Fitting an antibody to a bacterial peptide chaperone

The target is a bacterial peptide chaperone of the PqqD family, from the HPr-rel-A system. The site in question spans several beta strands, their connecting loops and the neighboring helices, and the binder is an antibody Fv.

Target sequence: MKINPNLAINDTGFAFDPMTGHSYTLNSVALEIVQRLKQGQTEEEIATGLADEFDADPVIILKDLLDFIEILRNYELLEHE

Starting design: VH: QVQLVQSGAEVKKPGSSVKVSCKASGGTISLFQISWVRQAPGQGLEWMGWIFIFFGKTNYAQKFQGRVIITADESSNTAYMELNSLKSEDTAVYYCAKVQEMITLGFRKKTASFSNIWGQGTMVTVSS VL: DIVLTQTPLSLPVSLGDQASISCRSSQSVVFPGGETYLHWYLQKPGQSPKLLIYKVSNRFSGVPDRFSGSGSGTDFTLKISRVEAEDLGVYFCSQIARGGASTFGAGTKLELK

Here is the predicted structure of the unmutated complex.
């Protein structure tokens, strides 16, 4: 699972997709998730890392992470398989 | 909130150049897609070009290609439009504008909005 | 180059009339991702343009619901269900094309008979 390579993104969470003309502002948690996806982390690895960071249950985090990934997919921010 | 404040009116002679400034507040100019639009007295709106530093692009209307230079200075948070080889037909009000669809993505929320911010306009009069 | 042709260029009305303004593009104004950045502005004398409708049919914040936009492909329409005195002025359509270039229609003056 990879981020769309056409998406321009910076370290403060601003992004732009020239195919749609959409500009995005990602909050700090959303930006961290996107960065971990770009690094090639799996959904389980990301959920574990976020759960450790926030001292939370990784099973609960994984559910919310999958919902967020679906939002990314609906905006076509994920690379097509 | 986001505001765009332009430099004051100018009177110019034919053959000279004008450089209009557009200072942003309430945000960072490099993240704005800043367009320049002019309007001659009694006439319609005419797009001149835009700059988007984040995307690394500048785009000019074909009519103004070779005469217009659009730049921005991140340190002063200001965009500029320079129009060279002025003619009387260039007498117009010059606007800068931010017209940009914005989507906020959070871990548990999303919202979409449309940004539409115009500067107050700068009258440039070209007369001999 | 995409040309936006507005009709009519002058639209005389009585208060309370319905009004309809057409904007036709010389070619499709749809982005590869499916978005259509066709907008409608109202400009009154001495003022900057004010956004009414963005992306074909979305009313901008504070715009009365008597304004509506519609269309697809190359043909777009702005409608005012009941014209009020504050609606008089010049209406412009605009578009942002693939590659980011923008154009405006020549304008439609909505004026009293």
């Amino acid at each position: 699972m990879k981020i769309n390579p056409n998406l321009a993104i910076n370290d403060t969470g601003f992004a732009f997709d020239p195919m749609t003309g959409h500009s995005y502002t990602l909050n700090s948690v959303a930006l961290e998730i996107v960065q971990r996806l770009k690094q090639g982390q799996t959904e389980e690895e990301i959920a574990t890392g976020l759960a450790d960071e926030f001292d939370a249950d990784p099973v609960i985090i994984l559910k919310d992470l999958l919902d967020f990934i679906e939002i990314l997919r609906n905006y076509e921010l994920l690379e097509h398989e | 909130q986001v505001q765009l404040v332009q430099s004051g009116a100018e009177v110019k002679k034919p053959g000279s150049s004008v450089k209009v400034s557009c200072k942003a507040s309430g945000g960072t100019i490099s993240l704005f897609q800043i367009s320049w639009v002019r309007q001659a007295p009694g006439q319609g709106l005419e797009w001149m070009g835009w700059i988007f530093i984040f995307f690394g692009k500048t785009n000019y209307a074909q009519k103004f290609q070779g005469r217009v230079i659009i730049t921005a200075d991140e340190s002063s948070n200001t965009a500029y439009m320079e129009l060279n080889s002025l003619k009387s037909e260039d007498t117009a009000v010059y606007y800068c504008a931010k017209v940009q669809e914005m989507i906020t993505l959070g871990f548990r929320k999303k919202t979409a909005s449309f940004s539409n911010i115009w500067g107050q306009g700068t009258m440039v009069t070209v007369s001999s | 180059d995409i040309v936006l042709t507005q009709t009519p260029l002058s639209l005389p009305v009585s208060l309370g009339d319905q009004a309809s303004i057409s904007c036709r593009s010389s070619q499709s104004v749809v982005f590869p991702g499916g978005e259509t950045y066709l907008h409608w502005y109202l400009q009154k004398p001495g003022q900057s343009p004010k956004l009414l409708i963005y992306k074909v049919s979305n009313r901008f914040s504070g715009v009365p619901d008597r304004f509506s936009g519609s269309g697809s492909g190359t043909d777009f329409t702005l409608k005012i269900s009941r014209v009020e005195a504050e609606d008089l002025g010049v209406y412009f359509c605009s578009q942002i094309a693939r590659g980011g270039a923008s154009t405006f229609g020549a304008g439609t003056k909505l004026e009293l008979k």

Every structure and outcome here is a computed prediction, and none has been checked at the bench. Antibody residues carry H: for the heavy chain or L: for the light chain, while target residues have no prefix. Numbering runs sequentially along each chain and follows no antibody scheme.

In the starting model, CDR-H3 lies along a target strand, makes backbone hydrogen bonds with Ser23, Thr25 and Asn27, and continues toward the helices. CDR-H2 covers Phe14 and Phe16, and CDR-L1 meets the turn around Met19 and Thr20. Each design is made from, and compared with, the best one so far, called the template.

The first substitution is H:Phe54Leu in CDR-H2, where the original ring lies across Ala8, Ile9, Asn10, Phe14, Ala15 and Phe16. The design ranks lower and is set aside. Leucine reaches only Phe14, while neighboring H:Phe55 leaves Pro18 for Ala8 and Ile9. A smaller, branched side chain probably cannot cover these strands as a flat ring does.

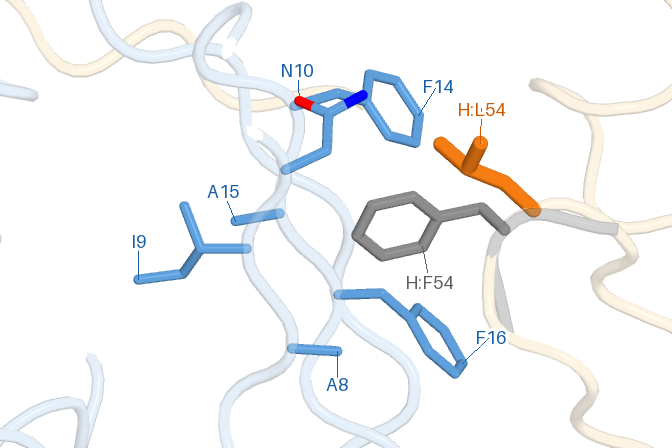
H:Phe54Leu, with the old side chain in gray, the new one in orange, and target residues Ala8 to Asn10 and Phe14 to Phe16 in blue. Dashes in these pictures mark polar contacts in a single prediction; some don't hold up in repeat predictions, and the text doesn't count them.

L:Ile96Lys puts a positive charge in CDR-L3, at a position with no consistent target contact. It is predicted to diminish binding sharply, so isoleucine stays. The complex cannot be modelled with confidence, which leaves no reliable contacts to explain the result.

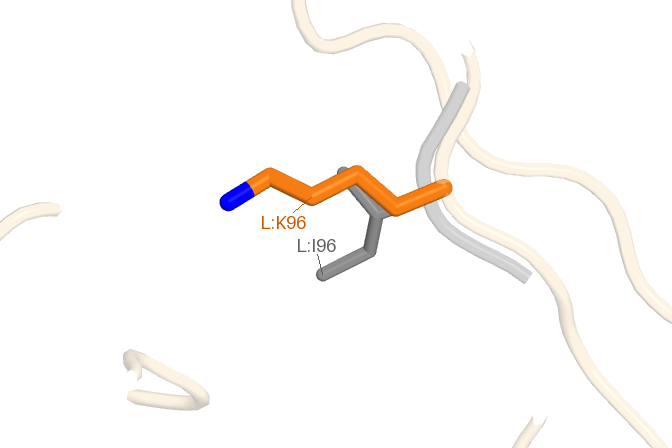
L:Ile96Lys overlaid on the template's pose, with no target residue near enough to draw.

H:Phe52Tyr adds a hydroxyl to a CDR-H2 ring that rests against Phe14 and Phe16. This design ranks far lower and is dropped. No dependable binding arrangement emerges, so it is only a guess that the polar group is unwelcome beside those aromatic residues.

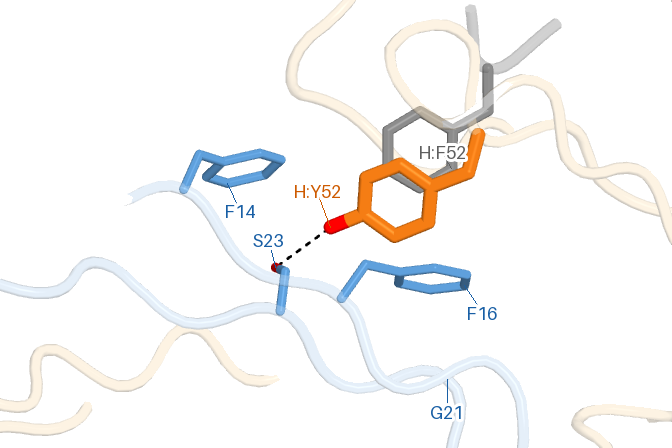
H:Phe52Tyr beside target residues Phe14, Phe16, Gly21 and Ser23.

With H:Phe54Ile, a beta-branched side chain replaces the ring spanning Ala8 to Asn10 and Phe14 to Phe16. Predicted binding diminishes greatly, and the template stands. Like leucine, isoleucine touches only Phe14, and a new contact between H:Trp50 and Phe16 does not appear to compensate. Both replacements are hydrophobic, which suggests that the ring's breadth and shape are what count.

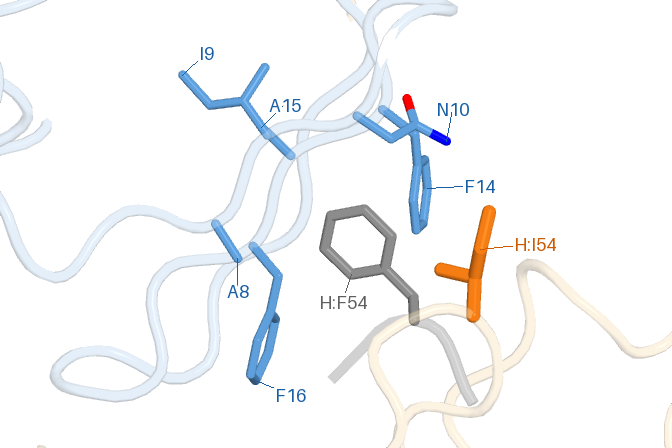
H:Phe54Ile with target residues Ala8 to Asn10 and Phe14 to Phe16.

In CDR-L1, L:Glu35Asp shortens an acidic side chain that leans on His22 and hydrogen bonds to it. The ranking is essentially unchanged, and the template keeps glutamate. Aspartate preserves the hydrogen bond while giving up the packing, so the acidic group may matter more than the length of its tether.

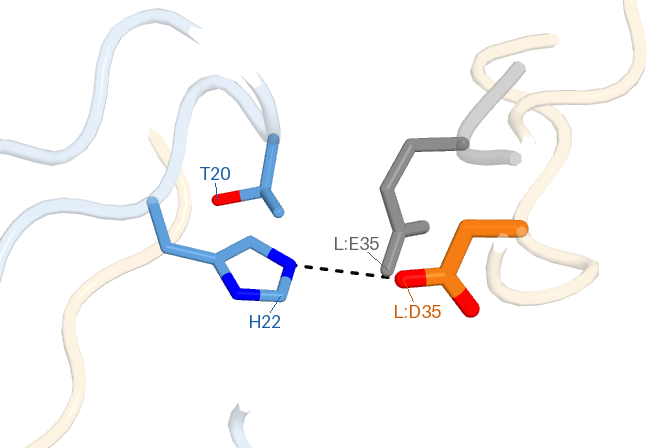
L:Glu35Asp near target residues Thr20 and His22.

H:Phe107Leu changes a CDR-H3 residue that sits against the helices, touching Val29, Ile33, Asp64, Leu65 and Phe68. The substitution is predicted to boost binding, and this design becomes the template. Leucine keeps Val29, Asp64 and Phe68, and elsewhere H:Phe55 picks up Ala8. A smaller footprint does not by itself explain a gain, though leucine may settle between the helices more comfortably than a rigid ring.

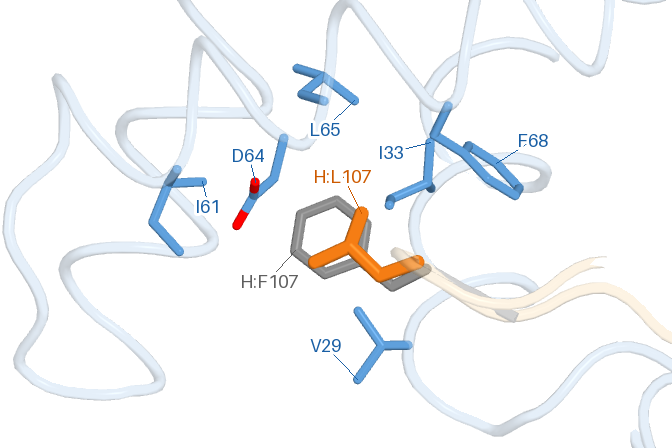
H:Phe107Leu among target residues Val29, Ile33, Ile61, Asp64, Leu65 and Phe68.

On this new template, H:Phe52Tyr again alters the ring that contacts Phe14 and Phe16. The result ranks much lower and is not kept. Tyrosine holds on to Phe16 and forms a hydrogen bond with Ser23, but the antibody shifts on the target, and both H:Tyr52 and H:Phe54 lose Phe14. Accommodating the hydroxyl seems to cost valuable aromatic packing.

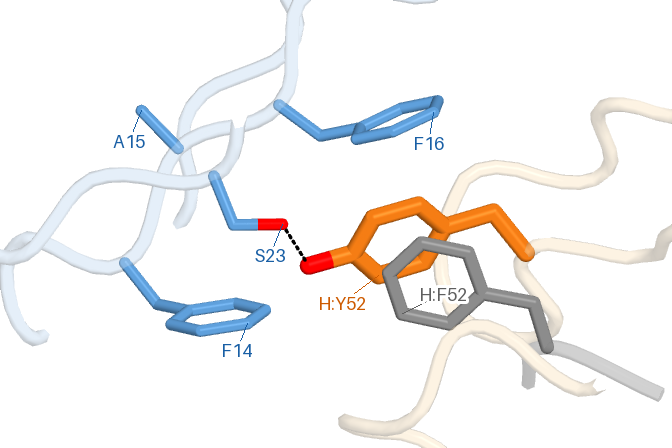
H:Phe52Tyr with target residues Phe14, Ala15, Phe16 and Ser23.

L:Glu35Gln swaps the acid that bonds to His22 for a neutral amide of similar size. A large loss of binding is predicted, and glutamate remains. Glutamine lets go of His22 and only grazes Asn74 and Tyr75. H:Ile103 also loses His22, although L:Tyr37 gains a hydrogen bond to it. Since aspartate is tolerated, the negative charge is probably what suits this histidine.

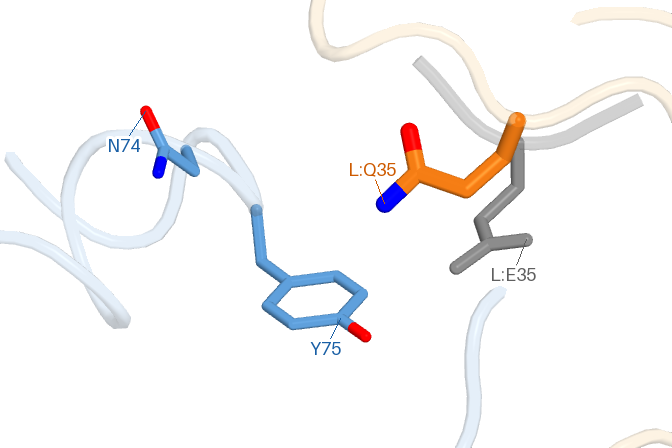
L:Glu35Gln near target residues Asn74 and Tyr75, with the previous binder overlaid on the new pose.

L:Gly33Leu adds a side chain where CDR-L1 makes a backbone hydrogen bond with Met19. The design ranks higher and takes over as the template, carrying H:Phe107Leu with it. The backbone bond disappears, but leucine now touches Thr20, Tyr75 and Glu76, and L:Tyr37 bonds to His22. The likely benefit is a nonpolar bridge between the target's turn and the end of a helix, which glycine cannot supply.

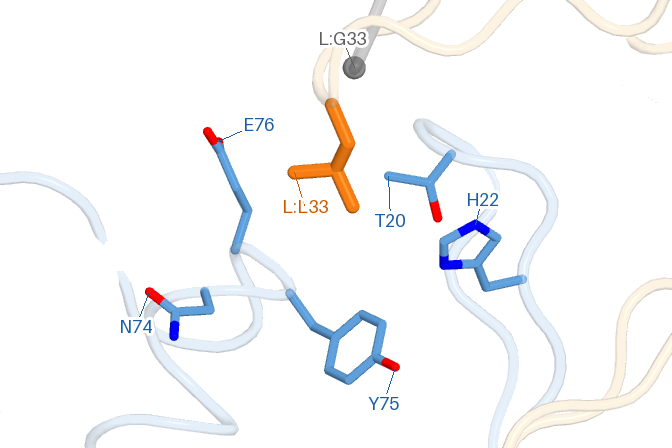
L:Gly33Leu with target residues Thr20, His22 and Asn74 to Glu76, the previous binder overlaid on the new pose.

H:Met102His falls in the stretch of CDR-H3 that pairs with the target strand, where methionine rests on Ser23. It ranks far below the template and is discarded. Histidine contacts Phe14, Ser23, Tyr24 and Thr25, with hydrogen bonds to Ser23 and Thr25. Meanwhile, H:Phe54 loses Ala8, Ile9 and Ala15, so the local gains may come at the expense of CDR-H2 packing.

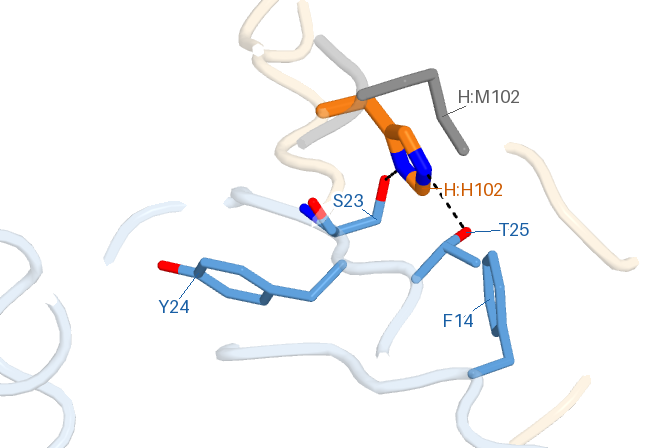
H:Met102His beside target residues Phe14, Ser23, Tyr24 and Thr25.

H:Phe52Tyr is now made with both new leucines present, at the ring facing Phe14 and Phe16. It is predicted to diminish binding severely, leaving the template as it is. The antibody's placement is uncertain, and the light-chain change evidently does not make the hydroxyl acceptable.

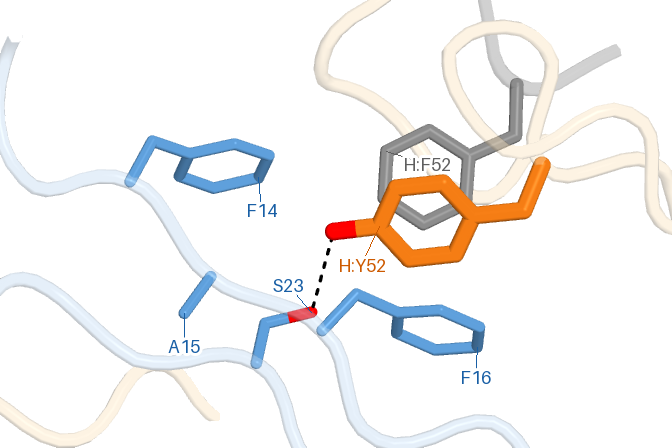
H:Phe52Tyr and target residues Phe14 to Phe16 and Ser23.

H:Glu101Asn shortens and neutralizes a CDR-H3 residue that touches His22, hydrogen bonds to it, and pairs its backbone with Ser23. This design ranks higher and becomes the template. Asparagine keeps all of those interactions, while L:Tyr37 loses its bond to His22, so the contacts offer no clear explanation. One possibility is that a neutral amide is easier to bury when L:Glu35 already places an acid at the same histidine.

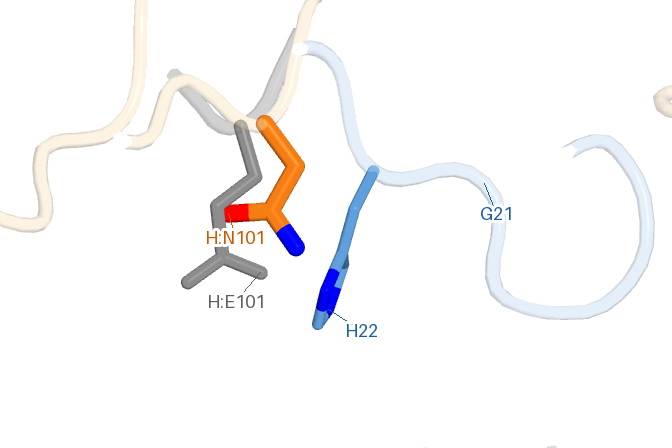
H:Glu101Asn next to target residues Gly21 and His22.

With that asparagine in place, the next design applies H:Phe52Tyr to the ring lying on Phe14 and Phe16. Once more the ranking is much lower, and phenylalanine is retained. There is no trustworthy pose to inspect, but the same result on different templates points to a problem local to this position.

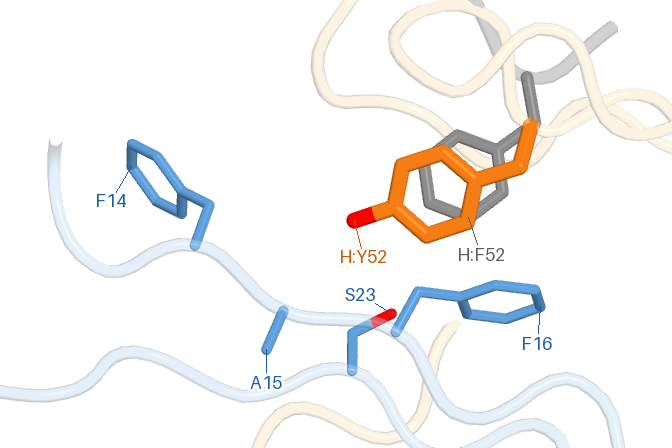
H:Phe52Tyr shown against target residues Phe14, Ala15, Phe16 and Ser23.

L:Ile96Lys returns on the current template, where isoleucine still has no lasting contact with the target. Modelled binding diminishes steeply, and the substitution is left out. Lysine just brushes Gly21 and His22, H:Gln100 loses its packing on Ser23, and H:Leu107 regains a contact with Phe68 that the template lacks. These small changes hardly account for the drop. Perhaps isoleucine supports the antibody's own loops in a way a charged residue cannot.

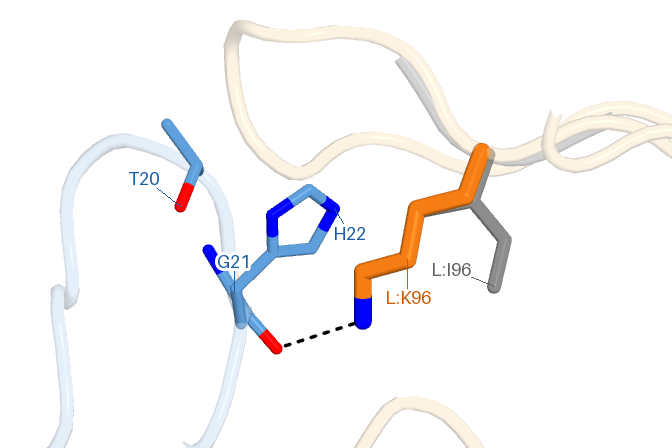
L:Ile96Lys near target residues Thr20, Gly21 and His22, with the previous binder overlaid on the new pose.

H:Met102His, this time next to H:Asn101, replaces the methionine that lies against Ser23. The design ranks far lower, so methionine stays. Histidine again packs widely and hydrogen bonds to Ser23 and Thr25, while H:Phe54 now loses Phe14, Ala15 and Phe16. Both histidine designs disturb that ring, supporting the idea that the added polar contacts do not repay the lost packing.

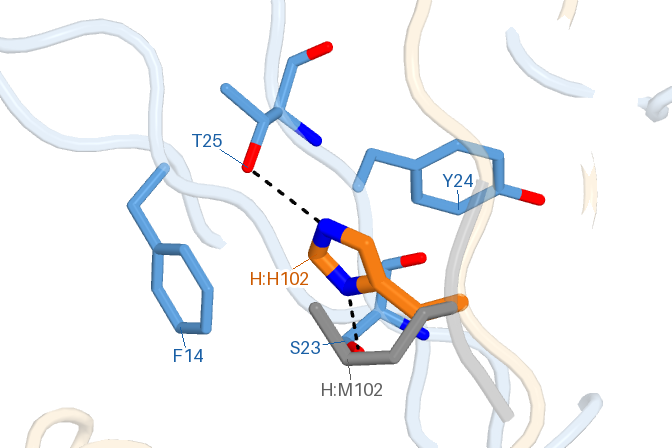
H:Met102His with target residues Phe14 and Ser23 to Thr25.

H:Leu107Met puts a longer, unbranched side chain where the template's leucine touches Val29 and Asp64. It is predicted to diminish binding greatly and is not carried forward. Methionine finds no stable contact with the target, possibly because its flexible chain is harder to hold in place against the helices.

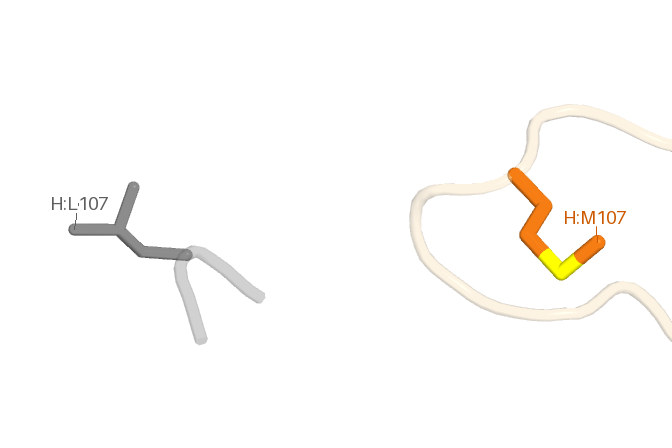
H:Leu107Met, with the previous binder overlaid on the new pose and no target residue near enough to draw.

H:Leu107Ala trims the same leucine, with its contacts to Val29 and Asp64, to a methyl group. This design ranks much lower, and leucine is kept. Alanine makes no persistent contact, the binding pose moves, and H:Arg108 stops packing against Asp64. A methyl group is probably too small to anchor this part of the loop.

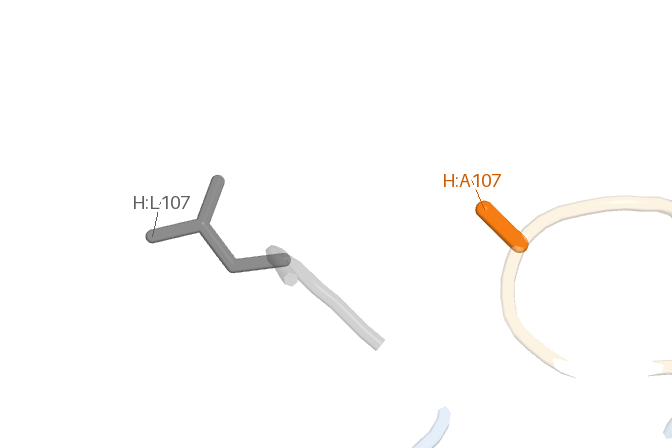
H:Leu107Ala, with the previous binder overlaid on the new pose and no target residue within drawing range.

The best design overall is H:Phe107Leu + L:Gly33Leu + H:Glu101Asn. It ranks far higher than the starting antibody, and its interface is predicted with confidence.

Final design: VH: QVQLVQSGAEVKKPGSSVKVSCKASGGTISLFQISWVRQAPGQGLEWMGWIFIFFGKTNYAQKFQGRVIITADESSNTAYMELNSLKSEDTAVYYCAKVQNMITLGLRKKTASFSNIWGQGTMVTVSS VL: DIVLTQTPLSLPVSLGDQASISCRSSQSVVFPLGETYLHWYLQKPGQSPKLLIYKVSNRFSGVPDRFSGSGSGTDFTLKISRVEAEDLGVYFCSQIARGGASTFGAGTKLELK

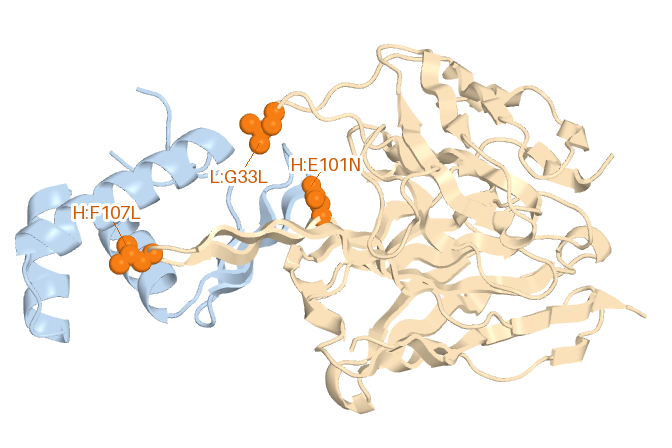
The final complex, with the target in pale blue, the antibody in pale orange, and the side chains changed by H:Phe107Leu + L:Gly33Leu + H:Glu101Asn as orange spheres.

For this target, the predictions favor a binder that pairs its backbone with the strand around Ser23 and packs nonpolar side chains nearby. H:Asn101, H:Ile103 and H:Leu105 provide the pairing, and H:Arg108 adds a salt bridge to Asp64, although of these only position 101 is varied here. The patch around Phe14 and Phe16 is best served by H:Phe52 and H:Phe54. Against the helices, the medium-sized, branched H:Leu107 outranks phenylalanine, methionine and alanine, while L:Leu33 usefully spans the gap from Thr20 to Tyr75 and Glu76. At His22, the favored partners are the neutral H:Asn101 and an acid, either L:Glu35 or L:Asp35.

The predictions argue against adding a hydroxyl to H:Phe52, replacing H:Phe54 with leucine or isoleucine, neutralizing L:Glu35, or putting lysine in place of L:Ile96. They also prefer H:Met102 to a histidine that touches more of the target. On this surface, a new hydrogen bond appears to be a poor trade when it disturbs the aromatic packing around Phe14 and Phe16.